The target is a polysaccharide deacetylase family protein from Flavobacteriales. Its site combines a helical stretch rich in tryptophan and leucine with neighboring strands and loops.

Target sequence: MKGPKSRAVWPAHIPRWFHPLLQWWWPGTQWATEASQAVHLTFDDGPHPEITPWVLDQLQAHQMTATFFVLGAAAQSHSDVIKLTIAQGHAVGGHTMNHEHGWHTDTAAYVQSAKTSMGVGHDGRSLFRPPFGKITRTQCLALLPYAQIVMWDVLSGDYAVNGNRGEEIVLRRLKRHTRPGSIVVFHDNEKCGATIKKVLPEYLLWLQQKGWTSTHLEAKVSAHD

Starting nanobody: QVQLVESGGGSVQAGGSLRLSCVASGDIRSNSPMGWFRQAPGKEREGVAALYVDDEFKYYADSVKGRFTVSLDNAKNTVYLQMNSLKPEDTALYYCAAFKIDEDEGPFFGFAAYWGQGTQVTVSA

Predicted complex (target, then binder):
């Protein structure tokens, strides 16, 4: 049966009053932290041979760390970038092998792809973010023993830039919604590279002006299974 | 397309009970998550209770656990909120919500939800 697909779009900000229902539906998922003077910058779809090292340079210049959710196939092709990312103190998590959509992938195949993508990550930690933010409850429960599933509360929108003012829109959304403890999503892929190169330097400076830094995330096992 | 109509609000003294109803019509999937939210004057909206339509899987906010019960009548496409032992702090406008499920989008995605107009609950001391 083919009908018009829903045009539902992730909002730029997921209000914290909604997080308990999301965690009820997807147990153990993380949408923000309790940090009071830090945010958690995250980058999906890398490593990219040029864009990811550029992001690393920006973070190092501001003495910040971040979390990189990598596609397993890209990580296999760019293991040198993964090693550099870890060496600079960032966390690396999985993002499936080939950007699989949870709702279109059977649970066994999805879980295997997710676990394989996490195997290229930072030693001793297992972080995972579902591509598109889409995971079934069954897939979530199957991954819970192996991973901290990381979602977000601030989506930059770097992937949805249209027209000649998109960078201003991305930066405005970031400044409006970013708060201490925020998990913030960017994409260090070819499509988003031009946008983040214009937005990230000003955003990092703005964080410092607020007295905030960025720290990488760490995997935690849910206490409520 | 989808319409949610709440009813059952009103005024009651502390310790009393009310039962809210939410009738859903339109293109809502039978296994859509549904729930109750409330907003008191000057406060942010908060989740109260929710359920997964074809399952006994239920959510309650800590402030209402043991006092409120959410339930579903699939035959009538109606979600109920039984509110017992009401307190003045429960005074709020109560909203029913149904969250879209799309084959590509999943539940709760992007807050793509349908909301009712709300029904007022007032609990006097």

All structures and effects here come from computation, not from experiment. Residues are numbered sequentially along each chain, not by an antibody scheme. Each mutant is built on the current lead, initially the starting nanobody, and only improvements are carried forward.

## Mutant 1

Problem: What happens with glycine in place of Asp104 and leucine in place of Phe109, both in the binder's CDR3 loop?

Solution: Predicted affinity is essentially unchanged, so neither is kept. Position 104 loses a marginal contact with target Lys134, while 109 trades that lysine for target Trp10. Binder Ile101 gains target Trp25, so gains may offset losses.

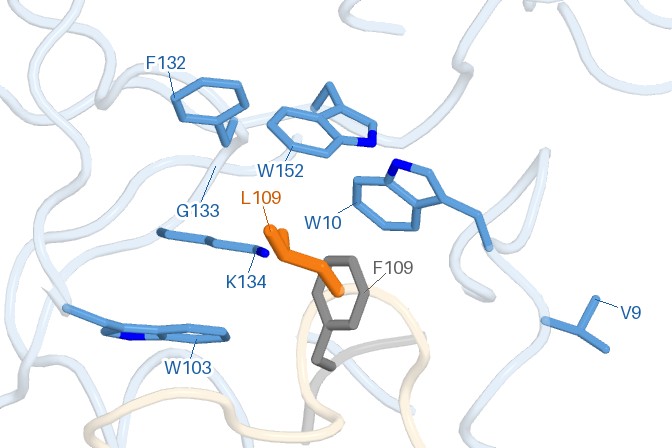
Leucine (orange) in place of Phe109 (gray), with target Trp10 and Lys134 (blue). Throughout, dashed lines are the polar contacts of just the one model drawn; the discussion ignores those that don't recur across predictions.

## Mutant 2

Problem: How does CDR3 take aspartate in place of Lys100, phenylalanine in place of Asp104 and glycine in place of Glu105?

Solution: The set is computed to be unfavorable. Lys100 has no stable contact, and both acidic residues only graze target Lys134 or its surroundings. With no reliable model of the mutant complex, the cause is unclear.

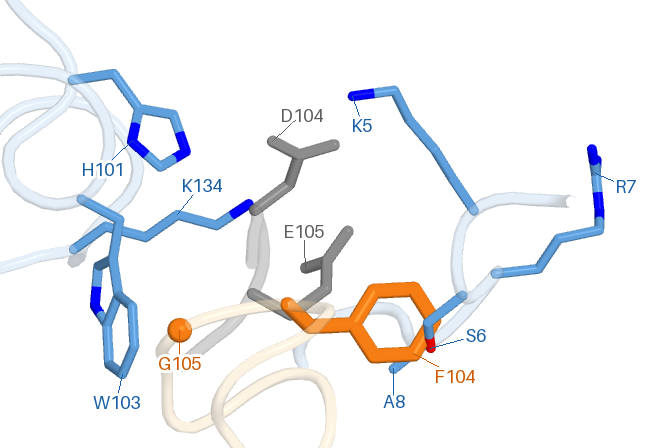
Glycine in place of Glu105 and phenylalanine in place of Asp104, overlaid on the earlier pose, with target Ser6, Ala8 and Lys134.

## Mutant 3

Problem: What follows from leucine in place of Pro33, glutamate in place of Gly106 and serine in place of Ala113?

Solution: This mutant scores above the current lead and replaces it. In CDR1, Leu33 packs against target Trp24 and Trp25, where proline made no lasting contact. In CDR3, Glu106 brushes target Trp103 and Ser113 stays free. The binder shifts, moving its Ile101 from Trp103 to Trp25. Covering aromatic rings with leucine plausibly helps, though no replacement is isolated.

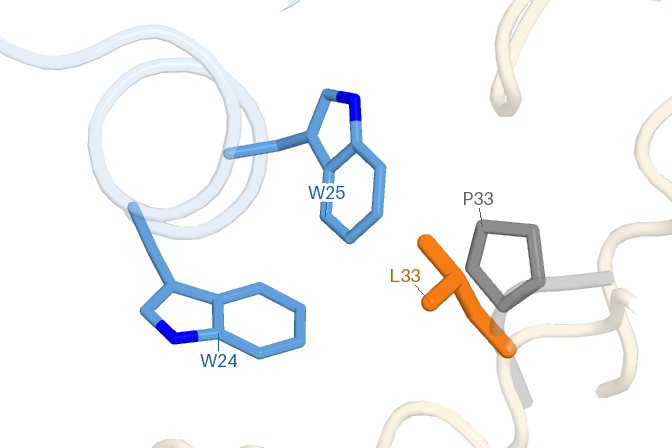
Leucine in place of Pro33, with target Trp24 and Trp25.

## Mutant 4

Problem: What about valine in place of Phe108, isoleucine in place of Phe109 and arginine in place of Gly110?

Solution: Predicted affinity is much lower, and no dependable pose emerges. In the current lead, Phe108 rests on target Phe18, and Phe109 on target Ala8 and Trp10. Smaller side chains may lose this packing, or arginine may distort CDR3.

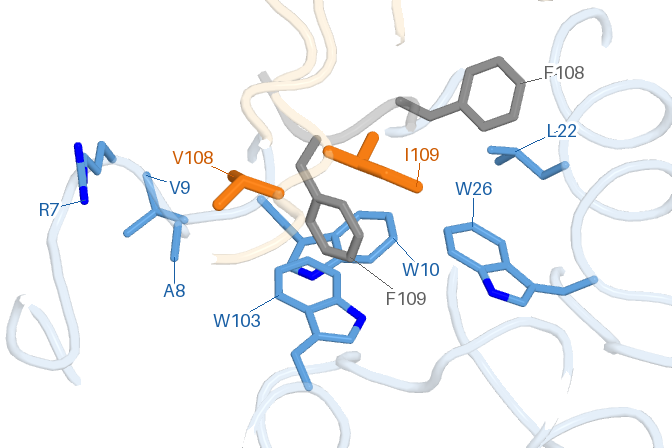
Valine in place of Phe108 and isoleucine in place of Phe109, with target Ala8, Trp10 and Leu22.

## Mutant 5

Problem: How do glutamate in place of Tyr59, glutamine in place of Glu106 and phenylalanine in place of Tyr114 fare?

Solution: They are predicted to weaken binding greatly. Only Tyr59, in CDR2, has substantial contacts to lose, with target Leu21 and Trp24. A charge probably suits that nonpolar patch poorly, although the mutant's placement is uncertain.

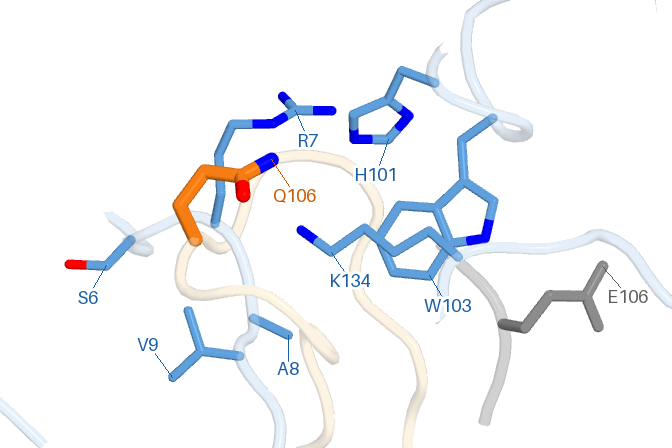
Glutamine in place of Glu106, overlaid on the earlier pose, with target Trp103 and Lys134.

## Mutant 6

Problem: What do proline in place of Ile101 and phenylalanine in place of Asp104 do?

Solution: The pair scores far below the current lead, with no trustworthy pose. Ile101 lies against target Trp25, whereas Asp104 only skims target Trp103. Proline may sacrifice that packing and constrain the CDR3 backbone.

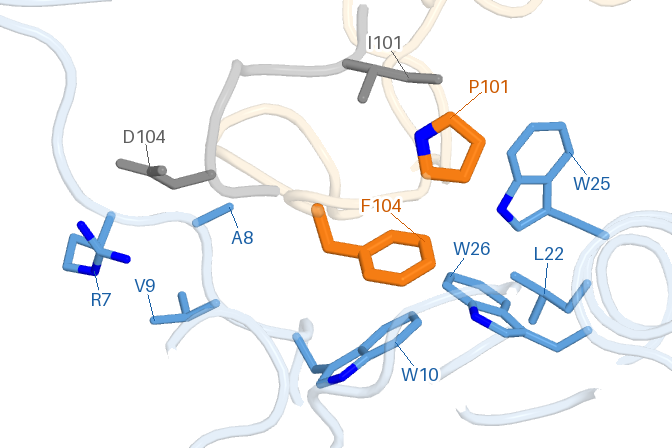
Proline in place of Ile101 and phenylalanine in place of Asp104, overlaid on the earlier pose, with target Trp10, Trp25 and Trp26.

## Mutant 7

Problem: What results from arginine in place of Phe57 in CDR2 and leucine in place of Ala112 in CDR3?

Solution: They are computed to be favorable, and both are kept. Arg57 retains phenylalanine's packing against target Trp24 and Trp25, as arginine can stack on rings, but sits near the like charge of target Arg137. Position 112 remains unengaged. As the pose shifts, binder Phe109 loses target Trp10 and binder Phe111 loses target Phe18. These contacts do not readily explain the gain.

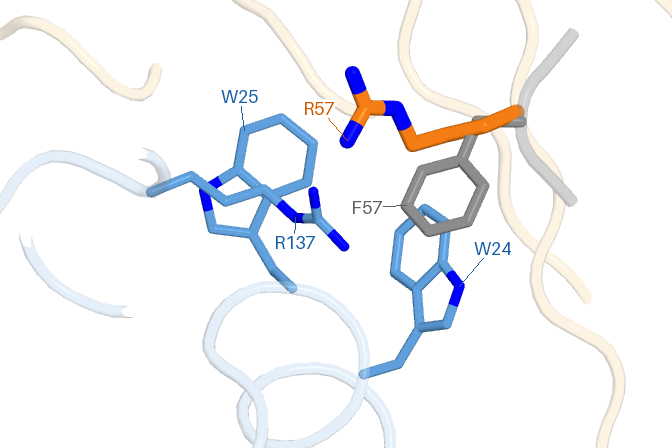
Arginine in place of Phe57, with target Trp24, Trp25 and Arg137.

## Mutant 8

Problem: What happens with tyrosine in place of both Leu33 and Arg57?

Solution: Predicted affinity is far lower. Both outgoing residues contact target Trp24 and Trp25, and Leu33 also meets target Leu21. Two tyrosines might crowd this shared surface, but no reliable pose confirms it.

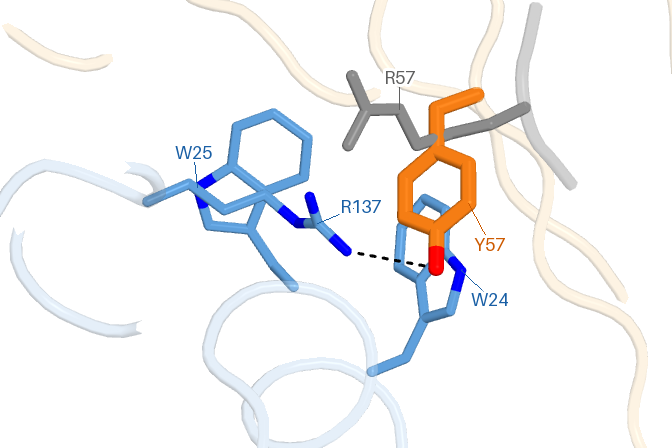
Tyrosine in place of Arg57, with target Trp24, Trp25 and Arg137.

## Mutant 9

Problem: How do phenylalanine in place of Tyr52 and arginine in place of Asp104 fare?

Solution: They are computed to be strongly unfavorable, leaving the pose unresolved. Tyr52 of CDR2 contacts target Trp25, and Asp104 now hydrogen-bonds to target His104. Reversing the charge near target Lys134 may hurt, though the change at 52 could contribute.

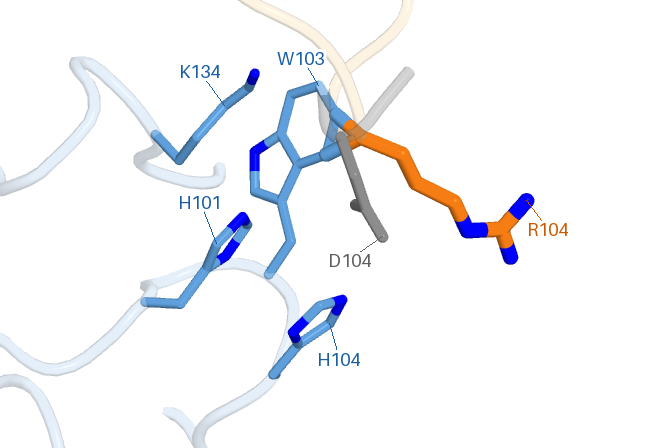
Arginine in place of Asp104, with target His104 and Lys134.

## Mutant 10

Problem: What about arginine in place of Leu33 and tyrosine in place of Glu103?

Solution: This mutant scores far below the current lead and cannot be placed reliably. Glu103 hardly reaches target Lys134, so the likelier cause is putting a charge among target Leu21, Trp24 and Trp25.

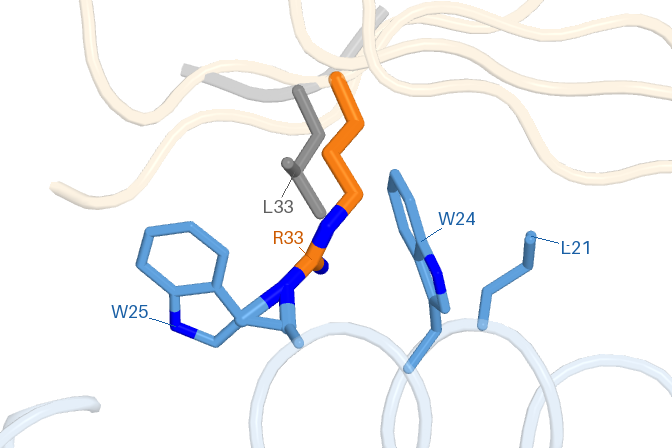
Arginine in place of Leu33, with target Leu21, Trp24 and Trp25.

## Mutant 11

Problem: What follows from serine in place of Ala50, threonine in place of Ile101 and aspartate in place of Glu106?

Solution: They are predicted to weaken binding sharply, with no credible pose. Ala50 grazes target Leu21, Ile101 covers target Trp25, and Glu106 now lies on target Trp10 with a backbone hydrogen bond to target Lys134. Shorter or more polar side chains may erode this packing.

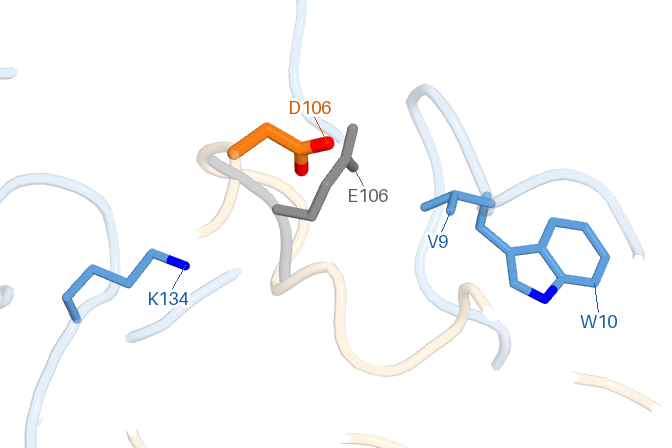
Aspartate in place of Glu106, with target Val9, Trp10 and Lys134.

## Mutant 12

Problem: What do glycine in place of Leu33, phenylalanine in place of Tyr59 and tyrosine in place of Gly110 do?

Solution: Predicted affinity is much lower. Gly33 gives up target Leu21, Trp24 and Trp25, Phe59 keeps tyrosine's contacts, and position 110 stays free. In the shifted pose, target Phe18 exchanges binder Phe99 for Phe111 and Leu112. Losing Leu33 is the most plausible cause.

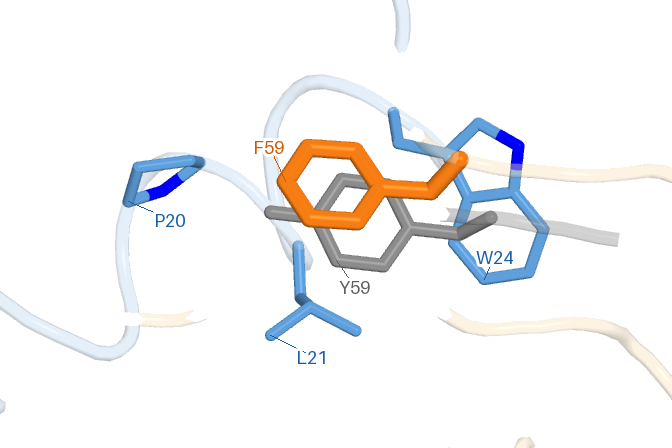
Phenylalanine in place of Tyr59, with target Pro20, Leu21 and Trp24.

## Mutant 13

Problem: What happens with serine in place of Tyr52, phenylalanine in place of Asp104 and glycine in place of Phe109?

Solution: They are predicted to strengthen binding, and all join the current lead. Ser52 still touches target Trp25. Phe104 trades the bond to target His104 for packing against target Val9 and a backbone hydrogen bond to target Lys134. Gly109 abandons target Pro11, Ile14 and Phe18 but bonds backbone to backbone with target Phe132. The binder resettles, gaining and losing contacts elsewhere. Glycine's flexibility may permit this, and Phe104 also occurs in two unfavorable mutants, so context seems to matter.

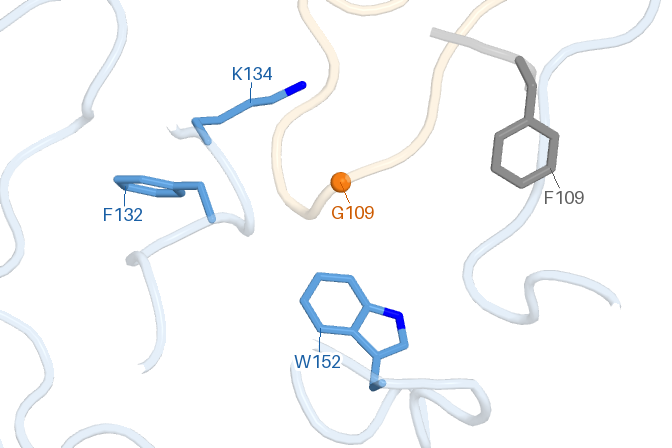
Glycine in place of Phe109, with the old binder overlaid on the new pose beside target Phe132, Lys134 and Trp152.

## Mutant 14

Problem: How do leucine in place of Met34, serine in place of Asp102 and leucine in place of Phe111 fare?

Solution: The mutant scores below the current lead. Position 34 stays off the interface. Ser102 loses packing and a hydrogen bond with target Trp25. Leu111 merely brushes target Ala8, whereas phenylalanine contacts target Trp10, Phe18 and Leu22 and bonds to Trp10's backbone. Either CDR3 loss could be responsible.

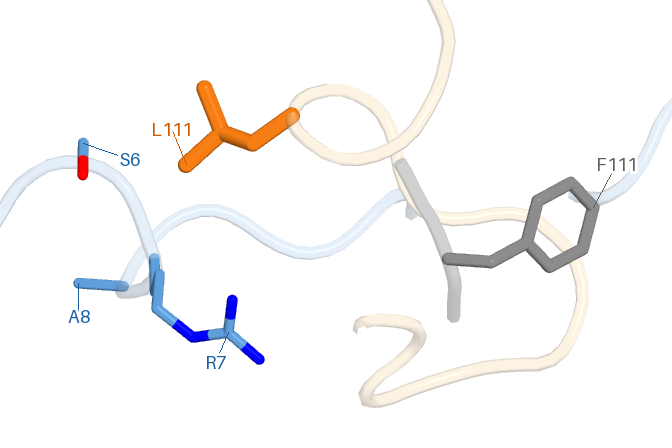
Leucine in place of Phe111, with the old binder overlaid on the new pose beside target Ser6, Arg7 and Ala8.

## What the target wants

The best design is mutant 13, which also carries the replacements of mutants 3 and 7. It scores far above the start, and its interface is predicted with moderate confidence.

Final sequence: QVQLVESGGGSVQAGGSLRLSCVASGDIRSNSLMGWFRQAPGKEREGVAALSVDDERKYYADSVKGRFTVSLDNAKNTVYLQMNSLKPEDTALYYCAAFKIDEFEEPFGGFLSYWGQGTQVTVSA

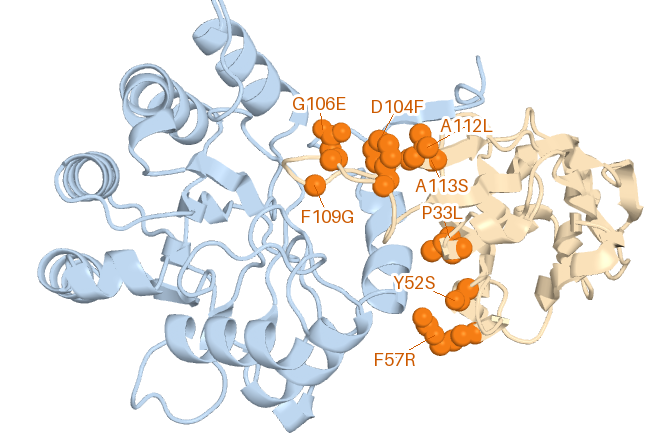
The final complex, with the target pale blue, the binder pale orange and side chains that differ from the start as orange spheres.

The predictions favor covering the target's aromatic helix: binder Leu33, Arg57, Tyr59 and Ile101 around target Leu21, Trp24 and Trp25, and framework Phe37 on target Trp17 and Phe18. In CDR3 they favor a hydrogen-bonding aspartate at 102, phenylalanine at 111, and Phe104 with a flexible Gly109, accompanied by a small Ser52 in CDR2.

They disfavor glycine, arginine or tyrosine at binder position 33, glutamate at 59, proline or threonine at 101, and arginine at 104. Because every mutant combines replacements, each single-position preference remains an inference.